Substitutions in a nanobody designed against a DUF4258 domain-containing protein

The target was a DUF4258 domain-containing protein from Sphingobacteriaceae.

Target sequence: MDFIFSNHALQQINLRNISSKTVERIMENTDQILKQENKLIYQSLIRGDDKDYLIRIFVNHLVDPAVIITAYKTSKINKYL

Starting nanobody, numbered sequentially along the chain: QVQLVETGGGLVQPGGSLKLSCAASGSISSFGTVGWYRQAPGKQRELVATMFRSGATTSEDSVKGRFTISRDNAKNTVYLQMNSLKPEDTAVYYCNAKEGSASGVEYWGQGTQVTVSS

Predicted complex (target, then binder):
């Protein structure tokens, strides 16, 4: 799937210390894709220095190229499985 | 189409151990996650442990250090080793597998009863 970042997504991943390269890697090879209404959520477990995180990437797939709306990371992994 | 069948449940005394098995009718190596859930009477089904495609695992806080998820891809089988069992672990245990694709195909077993009681 071809995709682009929204300006909002670029700002959010910068503020949250998530590199755009990490987001791109997950988009290419993810653990899970969830469907929520009109969005897809690409999510993967990423090992951090002190603990593991789930990175969740929200995608508008109803346009071409698809648009990455936002992304965040959470240590509350089990909540989103 | 994949079918999951759980075995290994039963009655065990507090402090005891059980090993649950989940046999899959097809390959499980490419699924985004495989895992175990449980449901006690009158409660909602809850996650027990998950294994990601990478082999990394996560588990619910109340079972950490006591329960270990593993898999054998050659046998298409997922395991849950349950040690130091407590009465509050009493539940029906379900095997689950989720494809990593946008189709979101998810498979469940029929469950196996685990009862921890003296």
């Amino acid at each position: 799937m071809d995709f682009i970042f929204s300006n909002h997504a670029l700002q959010q991943i910068n503020l949250r210390n998530i590199s755009s390269k990490t987001v791109e890697r997950i988009m290419e090879n993810t653990d899970q894709i969830l469907k929520q209404e009109n969005k897809l959520i690409y999510q993967s477990l990423i090992r951090g220095d002190d603990k593991d995180y789930l990175i969740r990437i929200f995608v508008n797939h109803l346009v071409d190229p698809a648009v990455i709306i936002t992304a965040y990371k959470t240590s509350k992994i089990n909540k989103y499985l | 189409q994949v079918q999951l069948v759980e075995t290994g449940g039963g009655l065990v005394q507090p402090g005891g151990s059980l090993k649950l098995s989940c046999a899959a009718s097809g390959s499980i190596s490419s699924f985004g996650t495989v895992g175990w859930y449980r449901q006690a009477p009158g409660k909602q089904r809850e996650l027990v442990a998950t294994m990601f495609r990478s082999g990394a695992t996560t588990s619910e806080d109340s079972v950490k250090g006591r329960f270990t998820i593993s898999r054998d891809n050659a046998k298409n089988t997922v395991y849950l080793q349950m040690n130091s069992l407590k009465p509050e672990d009493t539940a029906v245990y379900y095997c689950n597998a989720k494809e990593g694709s946008a189709s979101g195909v998810e498979y469940w077993g029929q469950g196996t009863q685990v009862t921890v009681s003296s």

All structures and binding outcomes were computed predictions, and none was measured experimentally.

The first design changed binder serine 101 to threonine and alanine 102 to isoleucine in CDR3. Both original residues grazed target Ile33, and Ala102 also grazed target Leu40. The complex was predicted to form more readily, and this design became the baseline. Ile102 packed against Leu40, while Thr101 remained peripheral. Binder Thr33 and Arg53 gained hydrogen bonds to target Gln32 and Asn29, respectively. Better hydrophobic contact at position 102 was a plausible cause, although the substitutions were not separated.

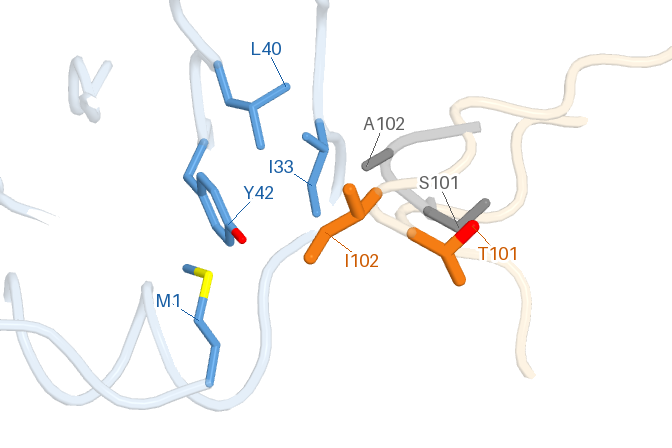
Serine 101 to threonine and alanine 102 to isoleucine near target Ile33 and Leu40, with old side chains gray, new ones orange and target residues blue. Each close-up shows one of several predicted models, with close polar atoms joined by dashes; a bond that most other predictions lack is treated as absent in the text.

The next design changed phenylalanine 52 to leucine in CDR2 and returned threonine 101 to serine. Phe52 had packed against target Asp31, Leu45 and Leu81, and Thr101 had grazed Ile33. Predicted binding was weaker than in the baseline, which was retained. Leu52 kept those partners and added Gln32, but the pose shifted, separating binder Thr33 from Gln32 and binder Leu47 from Leu81. The aromatic ring may have helped set the binder's orientation, though either substitution could have contributed.

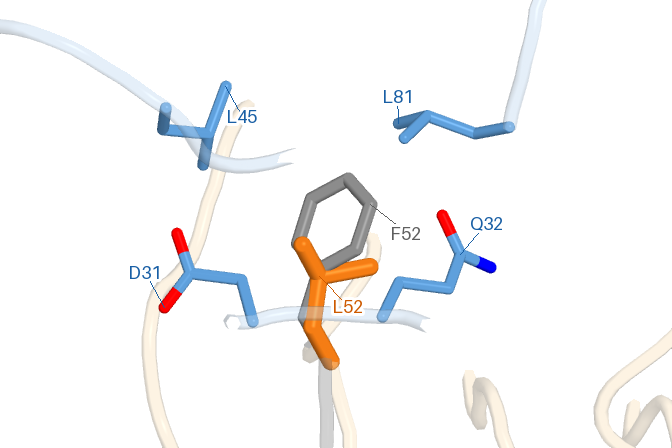
Phenylalanine 52 to leucine near target Asp31, Gln32, Leu45 and Leu81, with the old binder superposed on the new pose.

Alanine 56 to phenylalanine in CDR2 was combined with glycine 100 to glutamine in CDR3. Ala56 had lightly touched target Leu45, and Gly100 had skirted target Thr30 through Ile33. The pair sharply reduced predicted binding and was discarded. No reliable binding geometry emerged. Both substitutions added bulk near the target, so crowding at either site was possible.

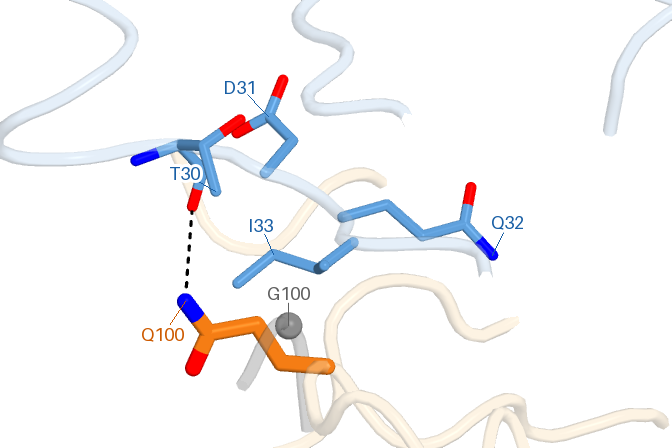
Glycine 100 to glutamine, shown with target Thr30, Asp31, Gln32 and Ile33.

Alanine 56 to leucine was then built alone on the baseline, where the alanine only just reached target Leu45. This design was predicted to be a much stronger binder and became the baseline. Leu56 packed against target Leu45, Ile46, Arg47 and Asp52. Binder Arg53 gained packing with Asn29 and Asp31 and a hydrogen bond from its backbone to Asp31, while binder Thr33 lost its hydrogen bond to Gln32. Leucine probably covered a surface that alanine was too short to reach, including the nonpolar portions of the charged residues.

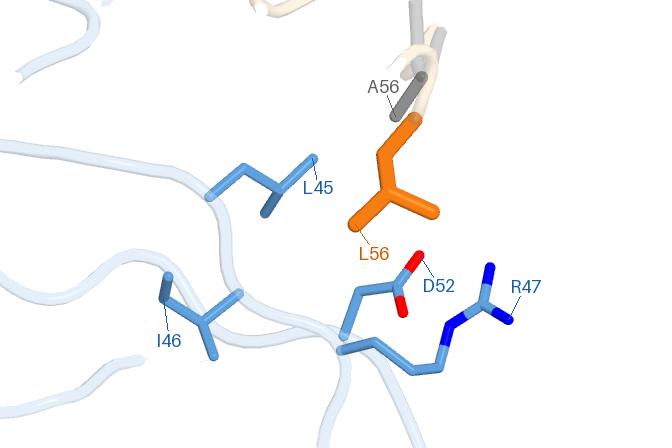
Alanine 56 to leucine beside target Leu45, Ile46, Arg47 and Asp52.

Another design changed serine 54 to isoleucine, at a CDR2 position in marginal contact with target Leu45. The complex was predicted to form far less readily, and the baseline stood. The binder could not be placed with confidence, so contacts offered no explanation. A bulky, branched side chain may have fitted poorly in this part of the loop.

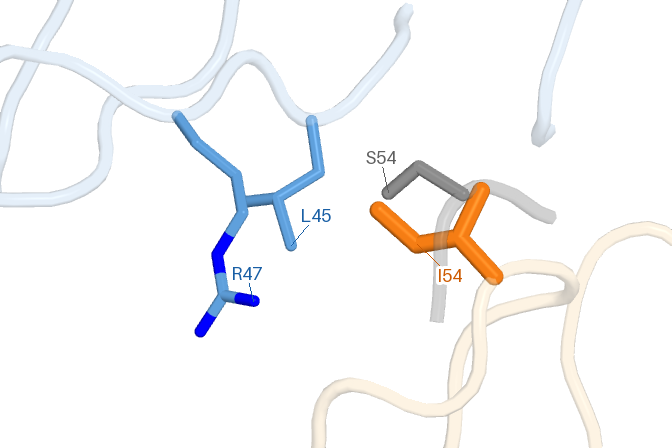
Serine 54 to isoleucine, shown with target Leu45 and Arg47.

Isoleucine 102 to glycine removed the binder side chain that packed against target Leu40. Modelled binding was much weaker than in the baseline, and the substitution was dropped. Gly102 formed a backbone hydrogen bond with target Ile33, and binder Ser54 and Thr57 also gained hydrogen bonds. However, the Leu40 contact disappeared, as did packing on target Asn29, Gln32 and, through binder Leu47, Leu81. The new bonds apparently could not make up for the lost packing and a more flexible loop.

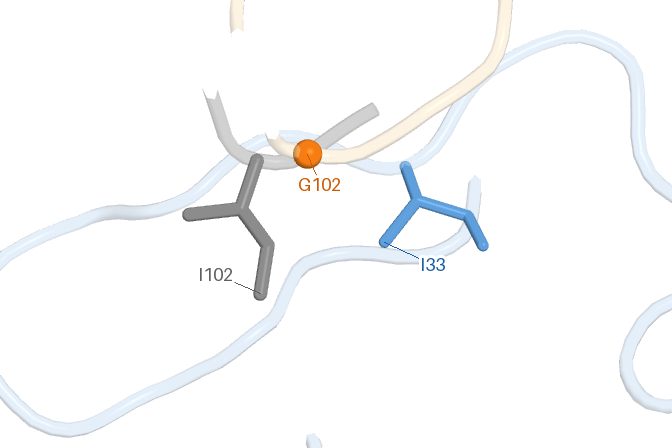
Isoleucine 102 to glycine near target Ile33, with the old binder superposed on the new pose.

Threonine 33 to valine in CDR1 was paired with leucine 56 to proline. Thr33 had rested against target Gln32, and Leu56 against Leu45, Ile46, Arg47 and Asp52. Together they greatly reduced predicted binding and were not kept. Val33 preserved the Gln32 contact, but Pro56 reached only Leu45, and binder Arg53 lost contacts with Asn29 and Asp31. Proline's short reach and constrained backbone were the likelier cause, although valine was not tested alone.

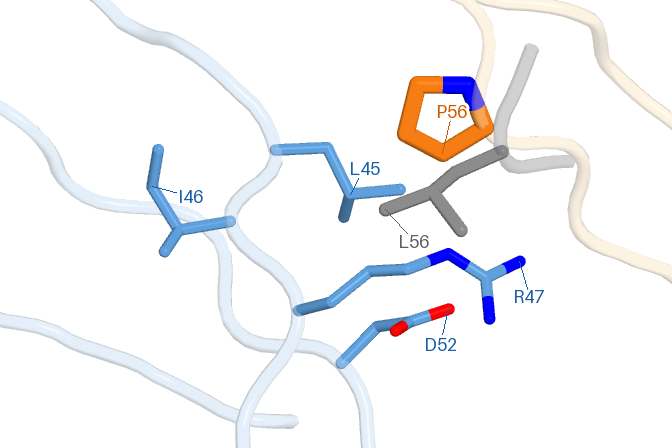
Leucine 56 to proline beside target Leu45, Ile46, Arg47 and Asp52.

The following design returned leucine 56 to alanine and changed isoleucine 102 to tyrosine. These residues had covered the target's Leu45 patch and Leu40, respectively. It was predicted to be a much weaker binder, leaving the baseline unchanged. Tyr102 contacted Leu40 and also Met1, but Ala56 only brushed Leu45, and the Arg53 contacts that had arrived with leucine vanished. Reversal of the earlier gain at position 56 could have explained the result, so the effect of tyrosine remained uncertain.

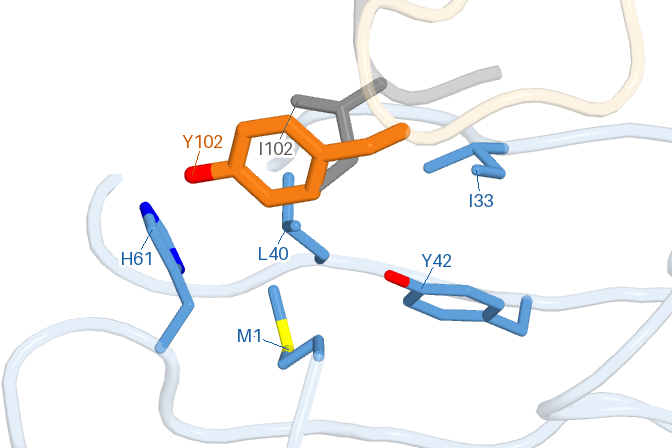
Isoleucine 102 to tyrosine near target Met1, Ile33, Leu40 and Tyr42.

Threonine 58 to serine altered a CDR2 residue that packed against target Ile77 and hydrogen-bonded to target Asn78. The complex was predicted to form more readily, and this design became the baseline. Ser58 kept the hydrogen bond but gave up the Ile77 contact, while binder Ile102 gained packing against target Ile33. Removing the methyl group may have let the binder settle more favorably, though the contacts did not fully explain the gain.

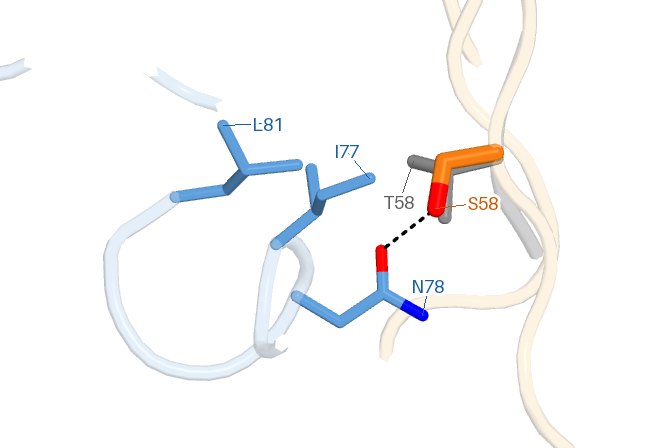
Threonine 58 to serine beside target Ile77, Asn78 and Leu81.

Valine 105 to threonine changed a CDR3 residue with no consistent target contact. Predicted binding was weaker than in the baseline, which was kept. Thr105 also stayed clear of the target. Binder Phe52 gained contact with Ile77 and Gly100 formed a backbone hydrogen bond with Ile33, but Arg53 lost its packing on Asn29 and Asp31. The effect was presumably indirect, perhaps through the shape of the loop.

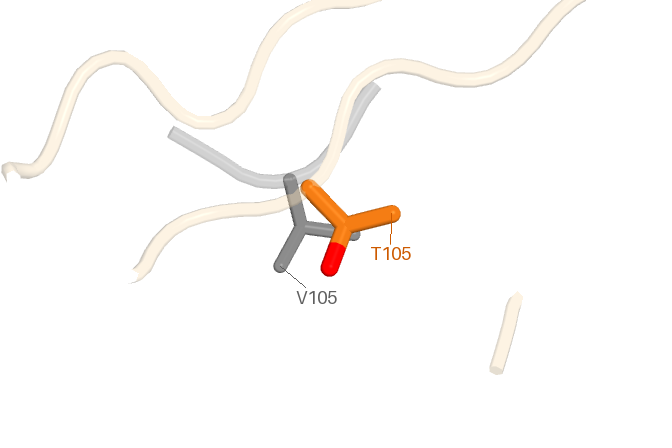
Valine 105 to threonine, with no target residue close enough to be drawn.

Arginine 53 to tyrosine was combined with serine 59 to histidine in CDR2. Arg53 had packed against and hydrogen-bonded to target Asn29 and Asp31, and had also bonded to the Thr30 backbone. Ser59 had bonded to target Asn78 through its own backbone. The pair markedly reduced predicted binding and was set aside. His59 preserved its backbone bond, whereas Tyr53 lost the Thr30 bond and the Asp31 packing but kept the other contacts. Arginine's flexible, positively charged side chain probably suited this polar, acidic stretch better, though histidine could have contributed to the loss.

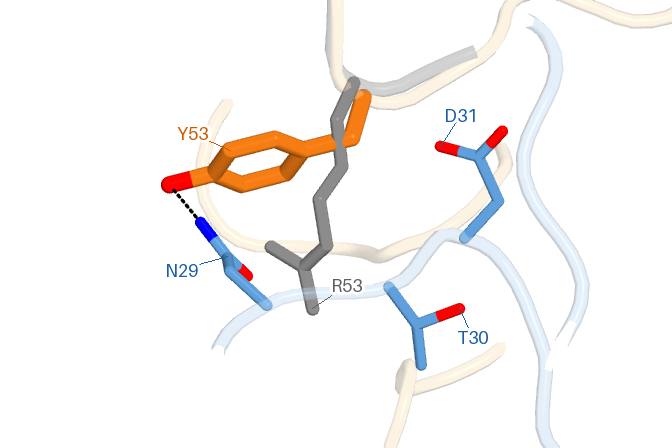
Arginine 53 to tyrosine beside target Asn29, Thr30 and Asp31.

A further design changed serine 54 to glycine and threonine 57 to asparagine, both CDR2 residues at the edge of target Leu45. It was predicted to be a far weaker binder than the baseline and was not adopted. Gly54 grazed Asp31, and Asn57 grazed Leu45 and Asp52. Binder Arg53 lost packing on Asn29 and Asp31, and binder Leu56 lost Asp52. One or both original residues may therefore have helped position their neighbors.

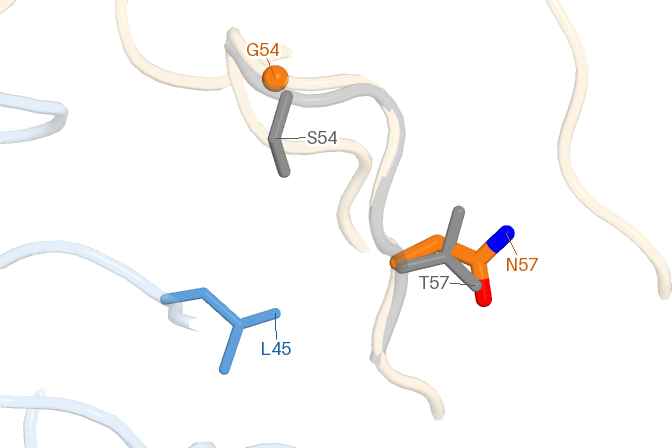
Serine 54 to glycine and threonine 57 to asparagine near target Leu45.

Arginine 53 to threonine was next paired with serine 54 to tyrosine. Arg53 had engaged target Asn29 through Asp31, while Ser54 had only brushed Leu45. The complex was predicted to form much less readily, and the baseline remained. No dependable pose was obtained. Threonine was probably too short to reproduce the arginine's contacts, and tyrosine may have crowded position 54, but the two effects could not be separated.

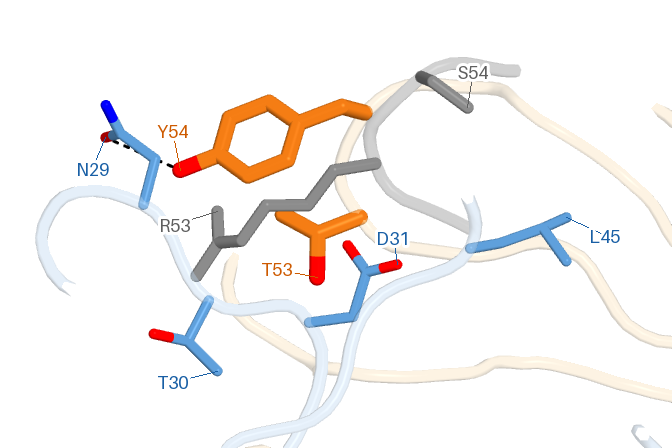
Arginine 53 to threonine and serine 54 to tyrosine, shown with target Asn29, Thr30, Asp31 and Leu45.

Threonine 33 to tyrosine enlarged the CDR1 residue lying against target Gln32. Computed binding was far weaker than in the baseline, and the substitution was discarded. Tyr33 retained Gln32 and reached target Leu81, but binder Leu47 and Thr50 both lost their packing on Leu81, and Arg53 lost its packing on Asn29. The ring appeared to displace existing contacts, a cost that new CDR3 contacts with target Ile33 and Lys35 did not offset.

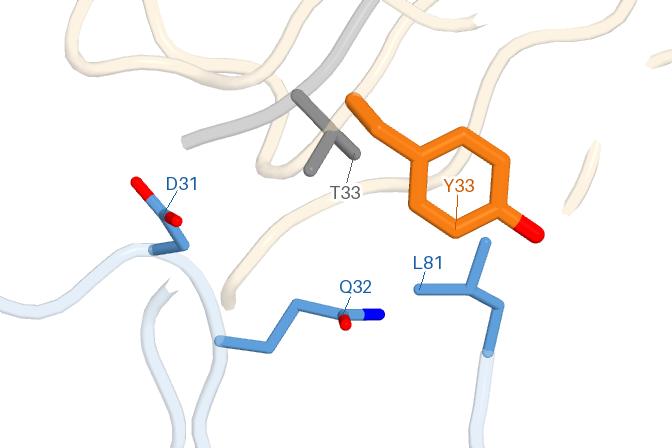
Threonine 33 to tyrosine near target Asp31, Gln32 and Leu81.

Glycine 100 to tyrosine added a side chain where the binder ran loosely alongside target Thr30 through Ile33. It strongly reduced predicted binding and was not carried forward. Tyr100 made a backbone hydrogen bond with Ile33, but binder Arg53 lost packing on Asn29 and binder Leu56 on Asp52. As in the earlier design containing glutamine here, there may have been little room for a large side chain.

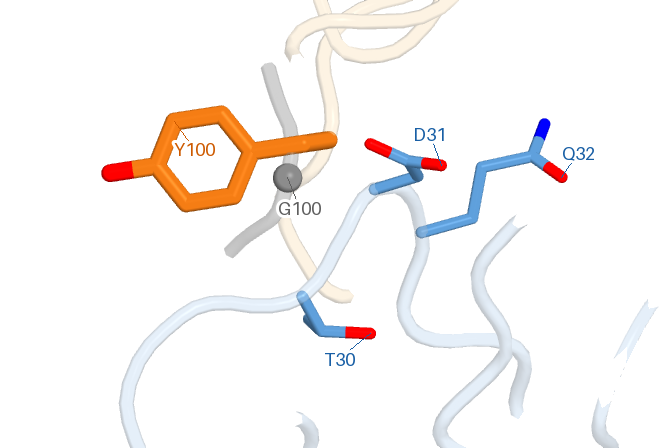
Glycine 100 to tyrosine beside target Thr30, Asp31 and Gln32.

Phenylalanine 52 to glutamine replaced the binder ring that packed against target Asp31, Leu45 and Leu81. This design was predicted to be a much weaker binder, and the baseline was kept. The prediction did not settle on a trustworthy pose. A polar amide was probably a poor substitute for a flat hydrophobic surface against the two leucines.

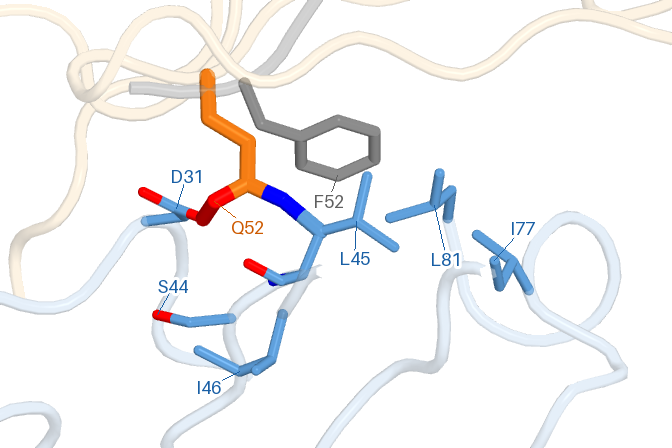
Phenylalanine 52 to glutamine, shown with target Asp31, Leu45, Ile77 and Leu81.

Phenylalanine 52 to glutamine was also combined with serine 58 to leucine. Phe52 had contacted target Asp31, Leu45 and Leu81, and Ser58 had hydrogen-bonded to Asn78. The complex was predicted to form far less readily, and neither substitution was kept. The binding geometry was again unresolved. Leucine lacked the hydroxyl for the Asn78 bond, but glutamine alone had already caused a large predicted loss, so leucine's own effect was unknown.

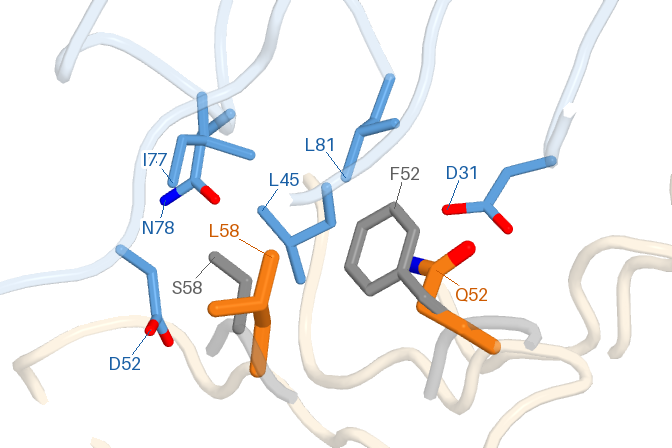
Phenylalanine 52 to glutamine and serine 58 to leucine, shown with target Asp31, Leu45, Asn78 and Leu81.

The best design overall carried alanine 56 to leucine, threonine 58 to serine, serine 101 to threonine and alanine 102 to isoleucine. Its interface was modelled with confidence, and its predicted binding was far stronger than that of the starting nanobody.

Final sequence: QVQLVETGGGLVQPGGSLKLSCAASGSISSFGTVGWYRQAPGKQRELVATMFRSGLTSSEDSVKGRFTISRDNAKNTVYLQMNSLKPEDTAVYYCNAKEGTISGVEYWGQGTQVTVSS

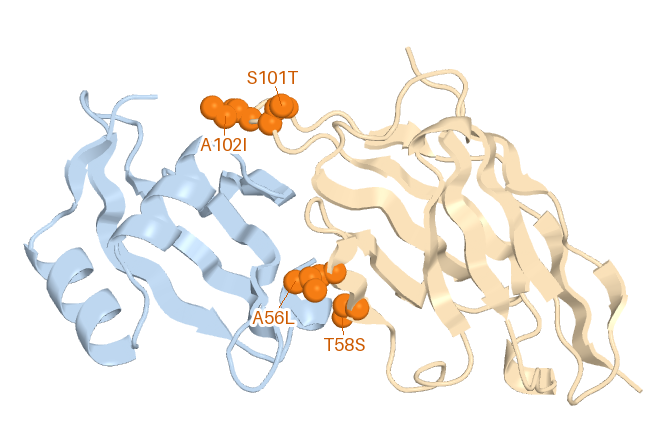
The final complex, with the target pale blue, the binder pale orange and side chains that differ from the start as orange spheres.

The predictions favored an interface carried mainly by CDR2, with hydrophobic side chains at three binder positions: aromatic Phe52 against target Leu45 and Leu81, Leu56 across Leu45, Ile46, Arg47 and Asp52, and Ile102 in CDR3 against Ile33 and Leu40. Binder Leu47 and Thr50 added packing on Leu81. At the polar sites, they favored a long hydrogen-bond donor, Arg53, against target Asn29 through Asp31, and a small hydroxyl residue, Ser58, against Asn78, which the Ser59 backbone also bonded.

The predictions disfavored bulky side chains at binder positions 33, 54 and 100, a polar residue at 52, and shortened side chains at 56 and 102. They also favored keeping Val105 and the Ser54 and Thr57 pair, despite little or no direct contact with the target. Extra hydrogen bonds that came at the expense of established packing generally did not improve predicted binding.